The site on this SCP-2 sterol transfer family protein from Micromonospora mixes two kinds of chemistry. Tryptophan, leucine, valine and phenylalanine side chains, mostly on helices, lie among threonines, arginines and glutamates. A binder has to cover the nonpolar surface while leaving the polar groups either a partner or access to water.

Target sequence: MSASIEEFLGELADCPYLQRLARVDGTIRLDLTEDGQIHHWHITITSGTITVSRENRPADCILHGDKALLDAAARGERNLTTAWLTRNLVLEGRVELFRLLERLFPGPPAARNPRDLVPPPSGGQQ

The starting design is a 72-residue minibinder with three helices: DPDTEKQIIEFVKEYSGFLSPEEFEKVMSLIRKLEKGELTPEELLYLEEFISRIFDEALDHYFGEEYEELEQ

Folding the sequences together gives this model.
Amino acid sequence: MSASIEEFLGELADCPYLQRLARVDGTIRLDLTEDGQIHHWHITITSGTITVSRENRPADCILHGDKALLDAAARGERNLTTAWLTRNLVLEGRVELFRLLERLFPGPPAARNPRDLVPPPSGGQQ
Amino acid sequence: DPDTEKQIIEFVKEYSGFLSPEEFEKVMSLIRKLEKGELTPEELLYLEEFISRIFDEALDHYFGEEYEELEQ
Repeated sequence: MSASIEEFLGELADCPYLQRLARVDGTIRLDLTEDGQIHHWHITITSGTITVSRENRPADCILHGDKALLDAAARGERNLTTAWLTRNLVLEGRVELFRLLERLFPGPPAARNPRDLVPPPSGGQQ
Repeated sequence: DPDTEKQIIEFVKEYSGFLSPEEFEKVMSLIRKLEKGELTPEELLYLEEFISRIFDEALDHYFGEEYEELEQ
């Protein structure tokens, strides 16, 4: 579990090979706002290998949002799909690449399972 | 944001072939409520789960079994 998006991306880039990305070629740019400034991370995925730079270059998918949101996602505290649906995150381009990236983040705790949100049945009489 | 709604709708239309007509109409109804800010928390969770299923279908289509065959 990572404390920040920088740490999370660094850990991904340190992996020599990610089998889940073996069939993936594509680029993602993160444009993350913090303290009124936009920070860029450019992520290149080539057949199981991830490289990350701080370049502001075109990408197949561009994600715009608050850095605090992405930091929280790296800690497993926010759901990025919900953030997109509620317009706290804006996507451009190949939306399917966003899902690939999202699946690499730690998932929310099991407490988000719909069964955990339903009260236990009352009146379980013999 | 009109561009986000259009993006969501286009994505759903492209990758929702596995949904029944009733499920598709339900998803489209929820997207319209989302646009108006009228979703309850339960409806938002339900929509998120649908969208996640559609995302997974899109990944299988784009990167799934056909892509595995090319690796051999």

All structures and outcomes described here are computed predictions, and none comes from experiment. Each variant is made from the best design so far, called the reference, and compared with it.

## Variant 1: E48→H

E48→H, in binder helix 3, is predicted to be deleterious and is not kept. The glutamate hydrogen-bonds to target N79 and lies against T81 and L85. Histidine keeps the hydrogen bond but leaves L85, and binder I51 loses contact with target T81. The rigid ring may fit this spot less easily than a flexible chain.

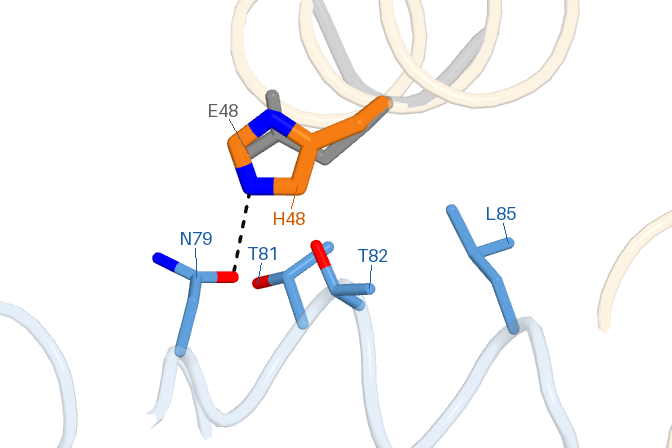
E48→H beside target N79, T81, T82 and L85, with the old side chain in gray, the new one in orange and target residues in blue. In every panel, a dashed line is a polar contact in that particular model; the text counts only contacts that most of the models share.

## Variant 2: D1→S and F63→M

Together, D1→S at the N-terminus and F63→M in helix 3 are predicted to be beneficial, and both enter the reference. Residue 1 only grazes target R87 in either form. F63 contacts target V24, L97 and L100 and makes a backbone hydrogen bond to R23, whereas methionine rests against R23 and V24. Binder E5 also gains a salt bridge to target R87. Neither substitution can be credited alone.

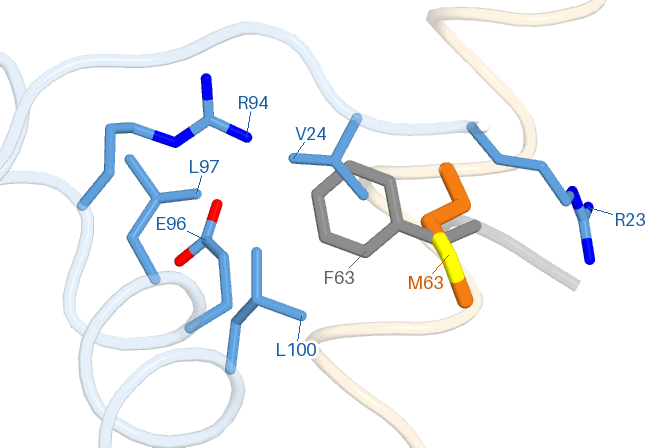
F63→M with target R23, V24, L97 and L100.

## Variant 3: F55→M

The prediction for F55→M, midway along helix 3, is beneficial, so it is carried forward. Methionine retains the ring's contacts with target T81, V95, F98 and R99 but gives up W84. Binder Y15 gains a hydrogen bond to target E96, while binder I51 eases away from target T81, W84 and L85. A flexible nonpolar chain may let the helices settle better on this patch.

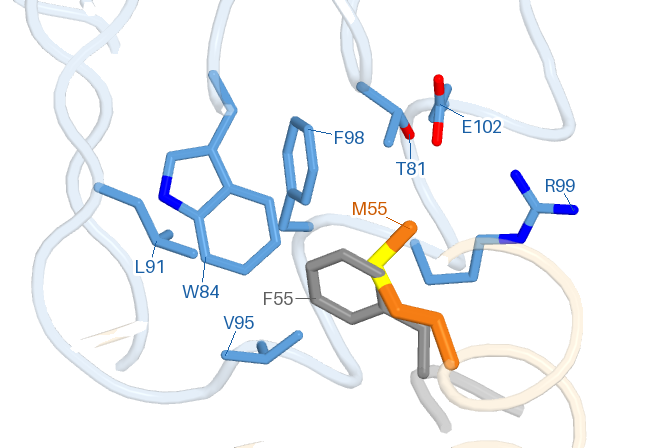
F55→M among target T81, W84, V95, F98 and R99.

## Variant 4: L45→D and M55→Q

Pairing L45→D with M55→Q, both in helix 3, is predicted to be strongly deleterious, and the reference stands. Position 45 has no lasting target contact either way. Glutamine hydrogen-bonds to target T81 and stays against R99, but loses methionine's contacts with V95 and F98. The bond from binder Y15 to target E96 also goes. A polar amide on a nonpolar patch is a plausible cause, though this pair alone cannot establish it.

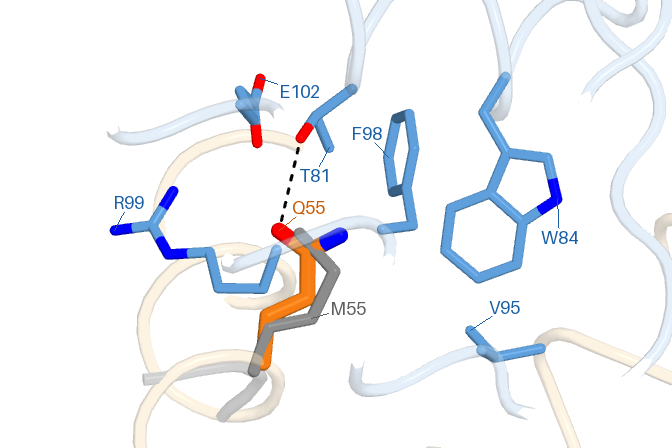
M55→Q with target T81, V95, F98 and R99.

## Variant 5: L45→D

On its own, L45→D is predicted to be beneficial and joins the reference. Neither side chain holds a steady contact with the target, so contacts do not explain the gain; aspartate may simply suit a solvent-facing position. The result points to M55→Q as the damaging substitution in the previous pair.

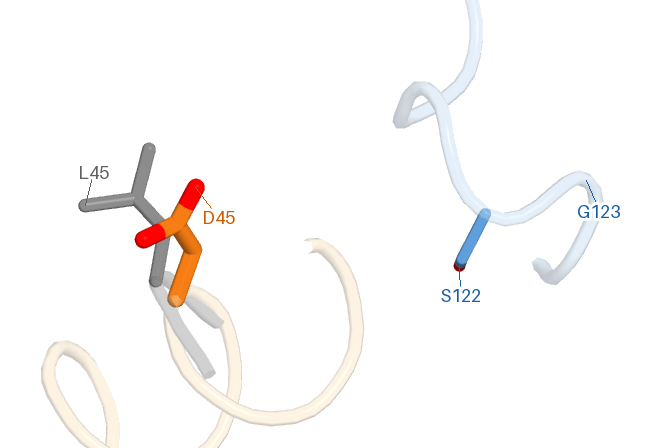
L45→D with target S122 and G123.

## Variant 6: Y62→N

Y62→N, further along helix 3, is set aside because it is predicted to be deleterious. Tyrosine lies against target R94 and E96, while asparagine offers only a hydrogen bond to E96. The binder shifts, its M55 leaves target V95, and its E48 approaches the like charge of target E102. The broad ring probably helps seat the helix.

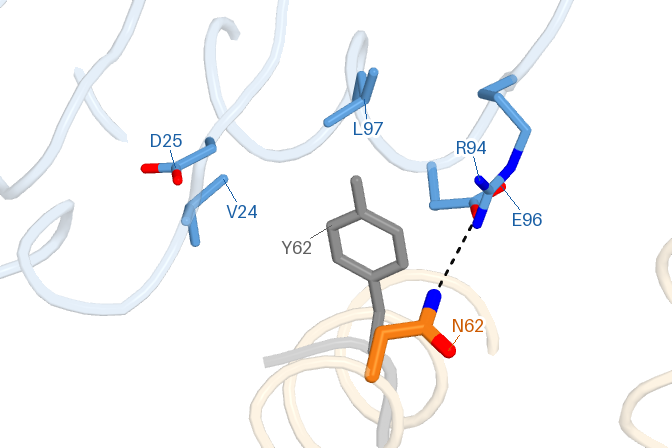
Y62→N near target R94, E96 and L97.

## Variant 7: E42→D

Near the start of helix 3, E42→D is predicted to be neutral and is not adopted. The glutamate has no regular partner, whereas aspartate forms a salt bridge with target R115, and binder E48 gains one with target R112. These peripheral ion pairs may barely repay the cost of displacing water.

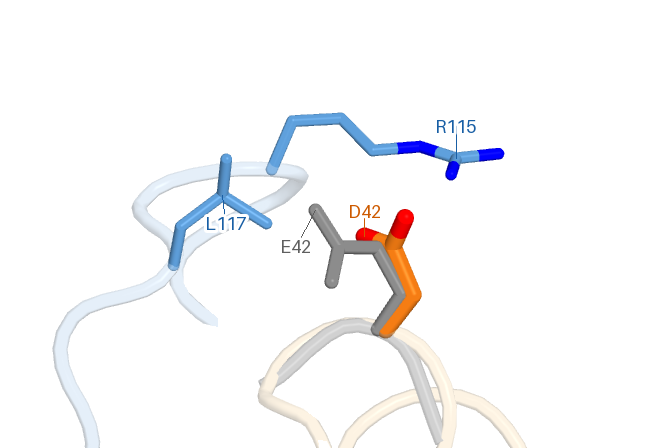
E42→D near target R115 and L117, with the old binder overlaid on the new pose.

## Variant 8: E49→R

The charge reversal E49→R in helix 3 is predicted to be neutral, so E49 stays. Neither residue engages the target consistently, which may explain the tolerance. Binder Y62 loses its contact with target E96 at no evident cost.

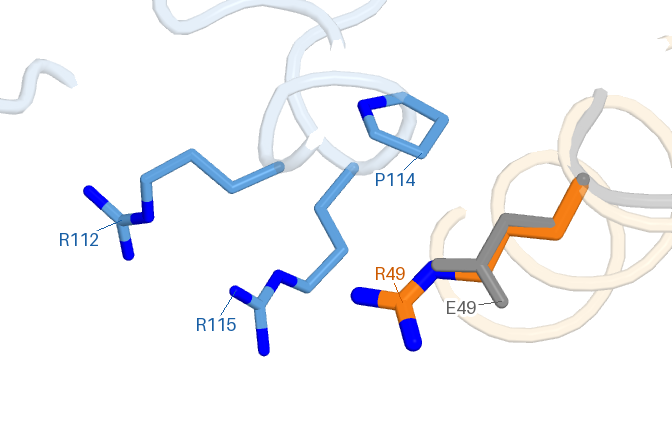
E49→R with target R112, P114 and R115.

## Variant 9: P2→D and I8→V

P2→D in the N-terminal loop and I8→V in helix 1 are predicted to be neutral as a pair, and neither is kept. Aspartate just brushes target R87, where proline has no stable contact. Valine reaches target W84 and L85 as isoleucine does, suggesting that the shorter chain is enough.

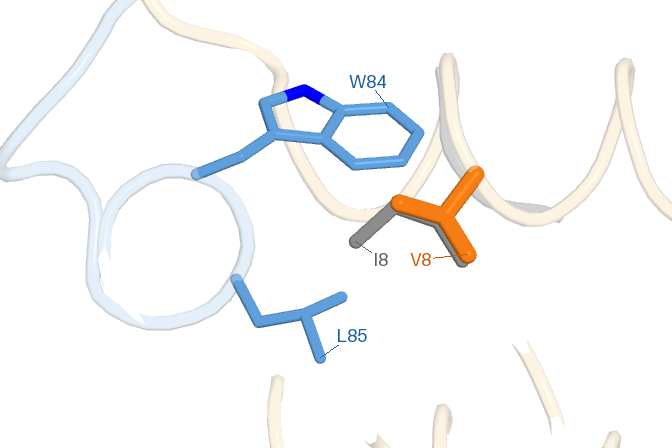
I8→V against target W84 and L85.

## Variant 10: I8→A

Trimming the same position further with I8→A is predicted to be neutral, and the reference keeps isoleucine. Alanine still touches target W84 but no longer reaches L85. Binder T4 picks up contact with that leucine and may compensate.

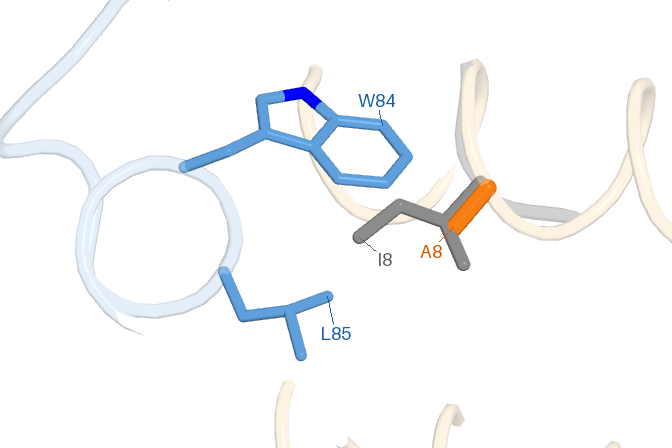
I8→A against target W84 and L85.

## Variant 11: Y67→R

For Y67→R, near the end of helix 3, the predicted effect is neutral, and tyrosine remains. The ring rests against target R23, while arginine puts a like charge beside it. Mobile, well-solvated side chains at this edge may soften the repulsion.

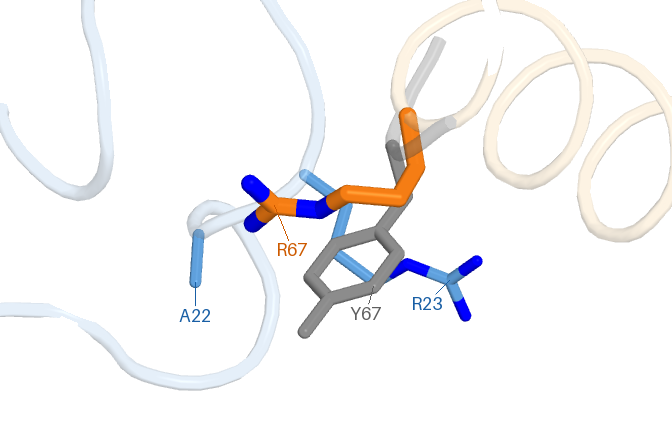
Y67→R beside target A22 and R23.

## Variant 12: E48→T and E65→L

The helix 3 substitutions E48→T and E65→L are jointly predicted to be neutral, leaving the reference unchanged. Threonine exchanges the glutamate's hydrogen bond to target N79 for one to T82 and stays against T81, which looks like an even trade. Position 65 makes no persistent target contact as either residue.

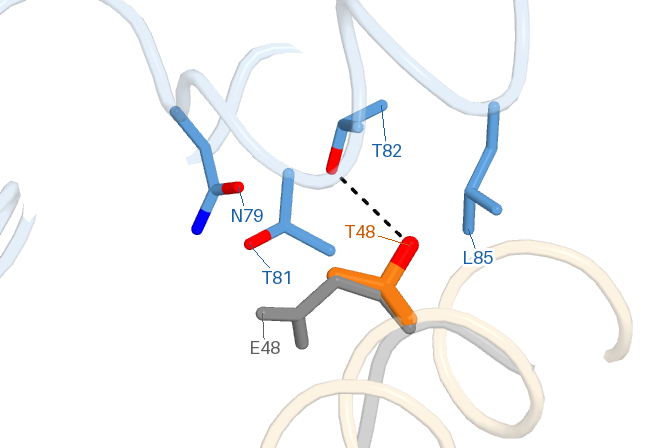
E48→T with target N79, T81, T82 and L85, the old binder superimposed on the new pose.

## Variant 13: E66→L and L70→I

At the C-terminal end of helix 3, E66→L with L70→I is predicted to be neutral and is not carried forward. E66 lies against target R23 and hydrogen-bonds to the backbone of D25, but also sits near that residue's negative charge. Leucine only skims R23, so the lost attraction and lost repulsion may cancel. Binder position 70 has no steady partner before or after.

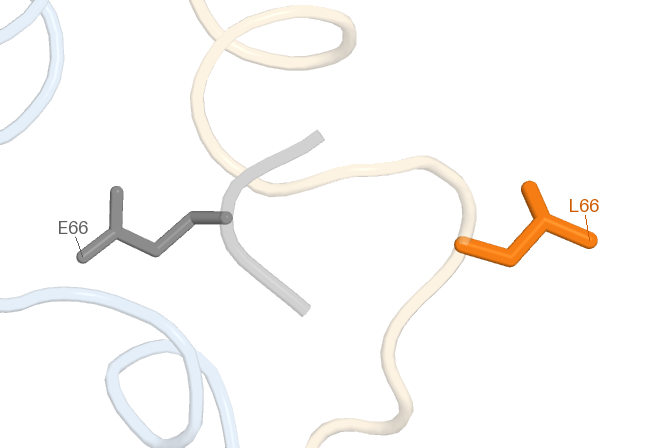
E66→L with the old binder overlaid on the new pose and no target residue near enough to draw.

## Variant 14: I51→T

I51→T in helix 3 is predicted to be strongly deleterious, so isoleucine stays. In the reference it makes only light contact with target T81, W84 and L85. Threonine sits more closely against T81 and W84, and binder Q7 loses its hydrogen bond to target W84. A hydroxyl in this largely nonpolar space may be costly to bury and may disturb its neighbours.

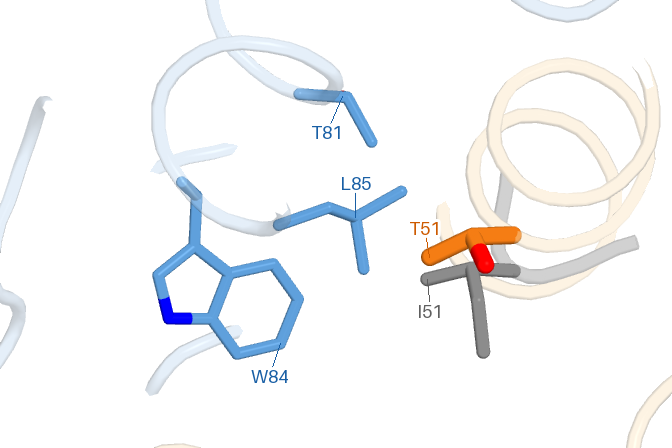
I51→T with target T81, W84 and L85.

## Variant 15: L47→I

The isomer swap L47→I, in helix 3, is predicted to be highly deleterious and is dropped. Leucine rests on target L85, a contact isoleucine fails to hold. Binder L44 also loses target L85 and T86, and the salt bridge from binder E5 to target R87 breaks, although binder E48 moves against L85. Branching nearer the backbone probably gives a shape that fits this cluster poorly.

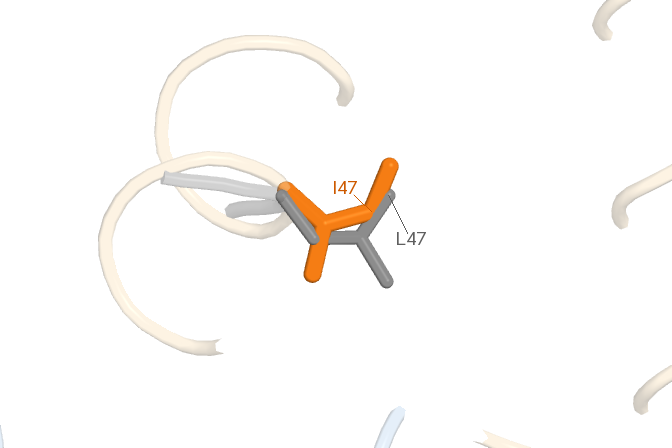
L47→I with the old binder superimposed on the new pose and no target residue within drawing range.

## Variant 16: A58→N

A strongly deleterious effect is predicted for A58→N in helix 3, and alanine is retained. Alanine lightly touches target E96, while asparagine finds no steady partner. Binder M55 loses target T81 and binder Y62 loses target R94, though binder M63 gains target L100. The larger polar side chain may crowd the residues a turn to either side.

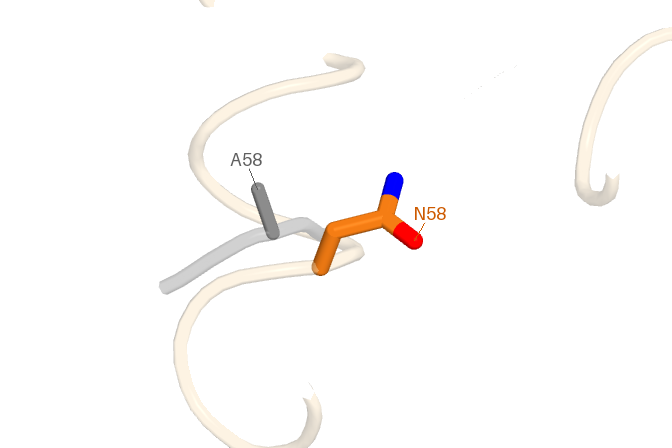
A58→N with the old binder laid over the new pose and no target residue close enough to show.

## Variant 17: G64→N

G64→N, late in helix 3, is predicted to be neutral and is not taken up. Both residues make only glancing contact with target R23, so the added side chain seems to find room without contributing much.

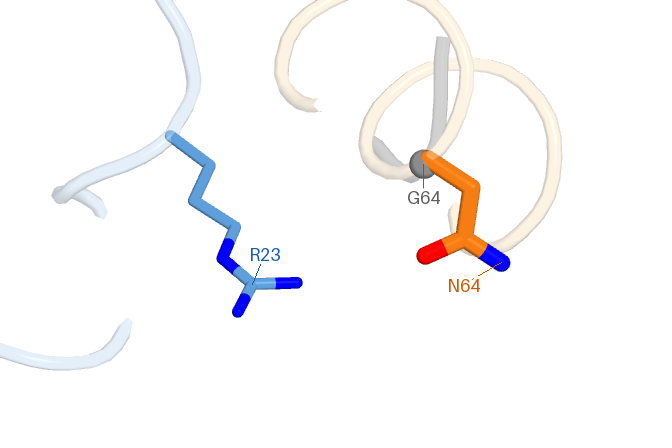
G64→N beside target R23.

## Variant 18: E48→S

With E48→S the prediction is neutral, and the reference keeps glutamate. Serine gives up target N79 and T81 to touch and hydrogen-bond to T82. Target T81 instead gains contact with binder I51 and a hydrogen bond from binder S52, while binder L59 loses target R99. As with threonine, this polar patch appears to accept another hydrogen-bonding arrangement.

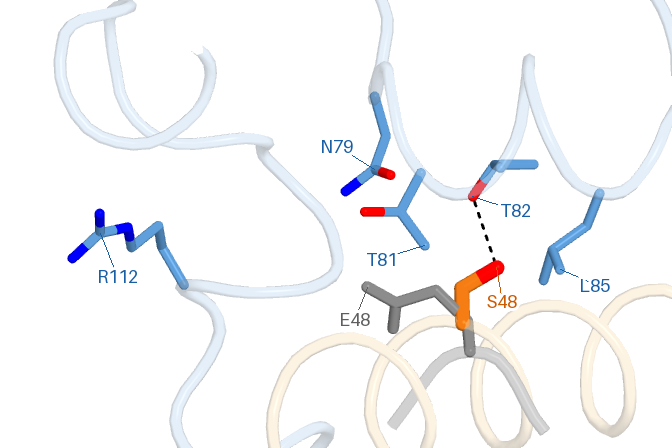
E48→S near target N79, T81, T82 and L85.

## Variant 19: E49→K and L59→P

Combining E49→K and L59→P in helix 3 is predicted to be severely deleterious, and neither is kept. Position 49 still has no lasting contact. L59 lies against target R99, L100 and R103, whereas proline scarcely reaches the arginines. The binder shifts, its F11 and M55 leave target V95, and its Y15 loses the bond to target E96. Proline is the likelier cause, since it disrupts helices and position 49 tolerates arginine, but it is not tested alone.

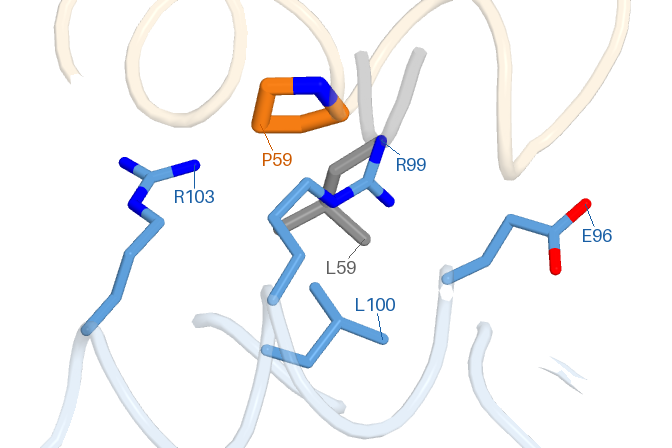
L59→P with target E96, R99, L100 and R103.

## The resulting design

The best design overall is variant 5, which carries D1→S, L45→D, F55→M and F63→M. It is predicted to be far better than the starting design, and its interface is modelled with confidence.

Final sequence: SPDTEKQIIEFVKEYSGFLSPEEFEKVMSLIRKLEKGELTPEELDYLEEFISRIMDEALDHYMGEEYEELEQ

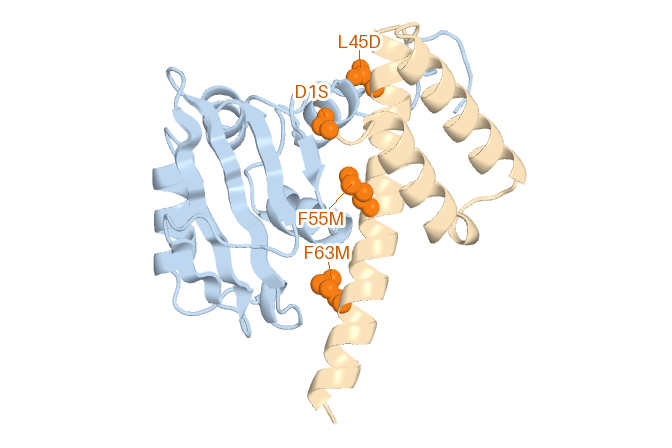
The final complex, with the target in pale blue, the binder in pale orange and side chains that differ from the start as orange spheres.

## What the predictions favor

The predictions favor a closely fitted nonpolar face on helix 3. Binder L44 and L47 cover target L85, with binder I51 alongside, while binder M55 and L59 span target V95, F98, R99 and L100. Methionine is preferred to phenylalanine or glutamine at 55, leucine to isoleucine at 47, and isoleucine to threonine at 51. A small residue at 58 and an aromatic ring at 62 each do better than asparagine. Helix 1 supports this face through Q7 and I8 at target W84 and through F11 at target V95, although position 8 can be as small as alanine.

Polar contacts surround this core: binder E5 with target R87, binder Y15 with target E96, and binder D56 with target R99 and R103. These positions are not varied, so their importance is inferred from the structure. Binder position 48 accepts glutamate, serine or threonine but disfavors histidine, and aspartate is preferred to leucine at 45. Changes at 42, at 49 (to arginine) and from 64 onward make little predicted difference.

The things to avoid are polar side chains in the nonpolar core, altered branching at 47, a bulkier polar residue at 58 and, most likely, proline within helix 3. An added hydrogen bond or peripheral salt bridge does not by itself improve the prediction.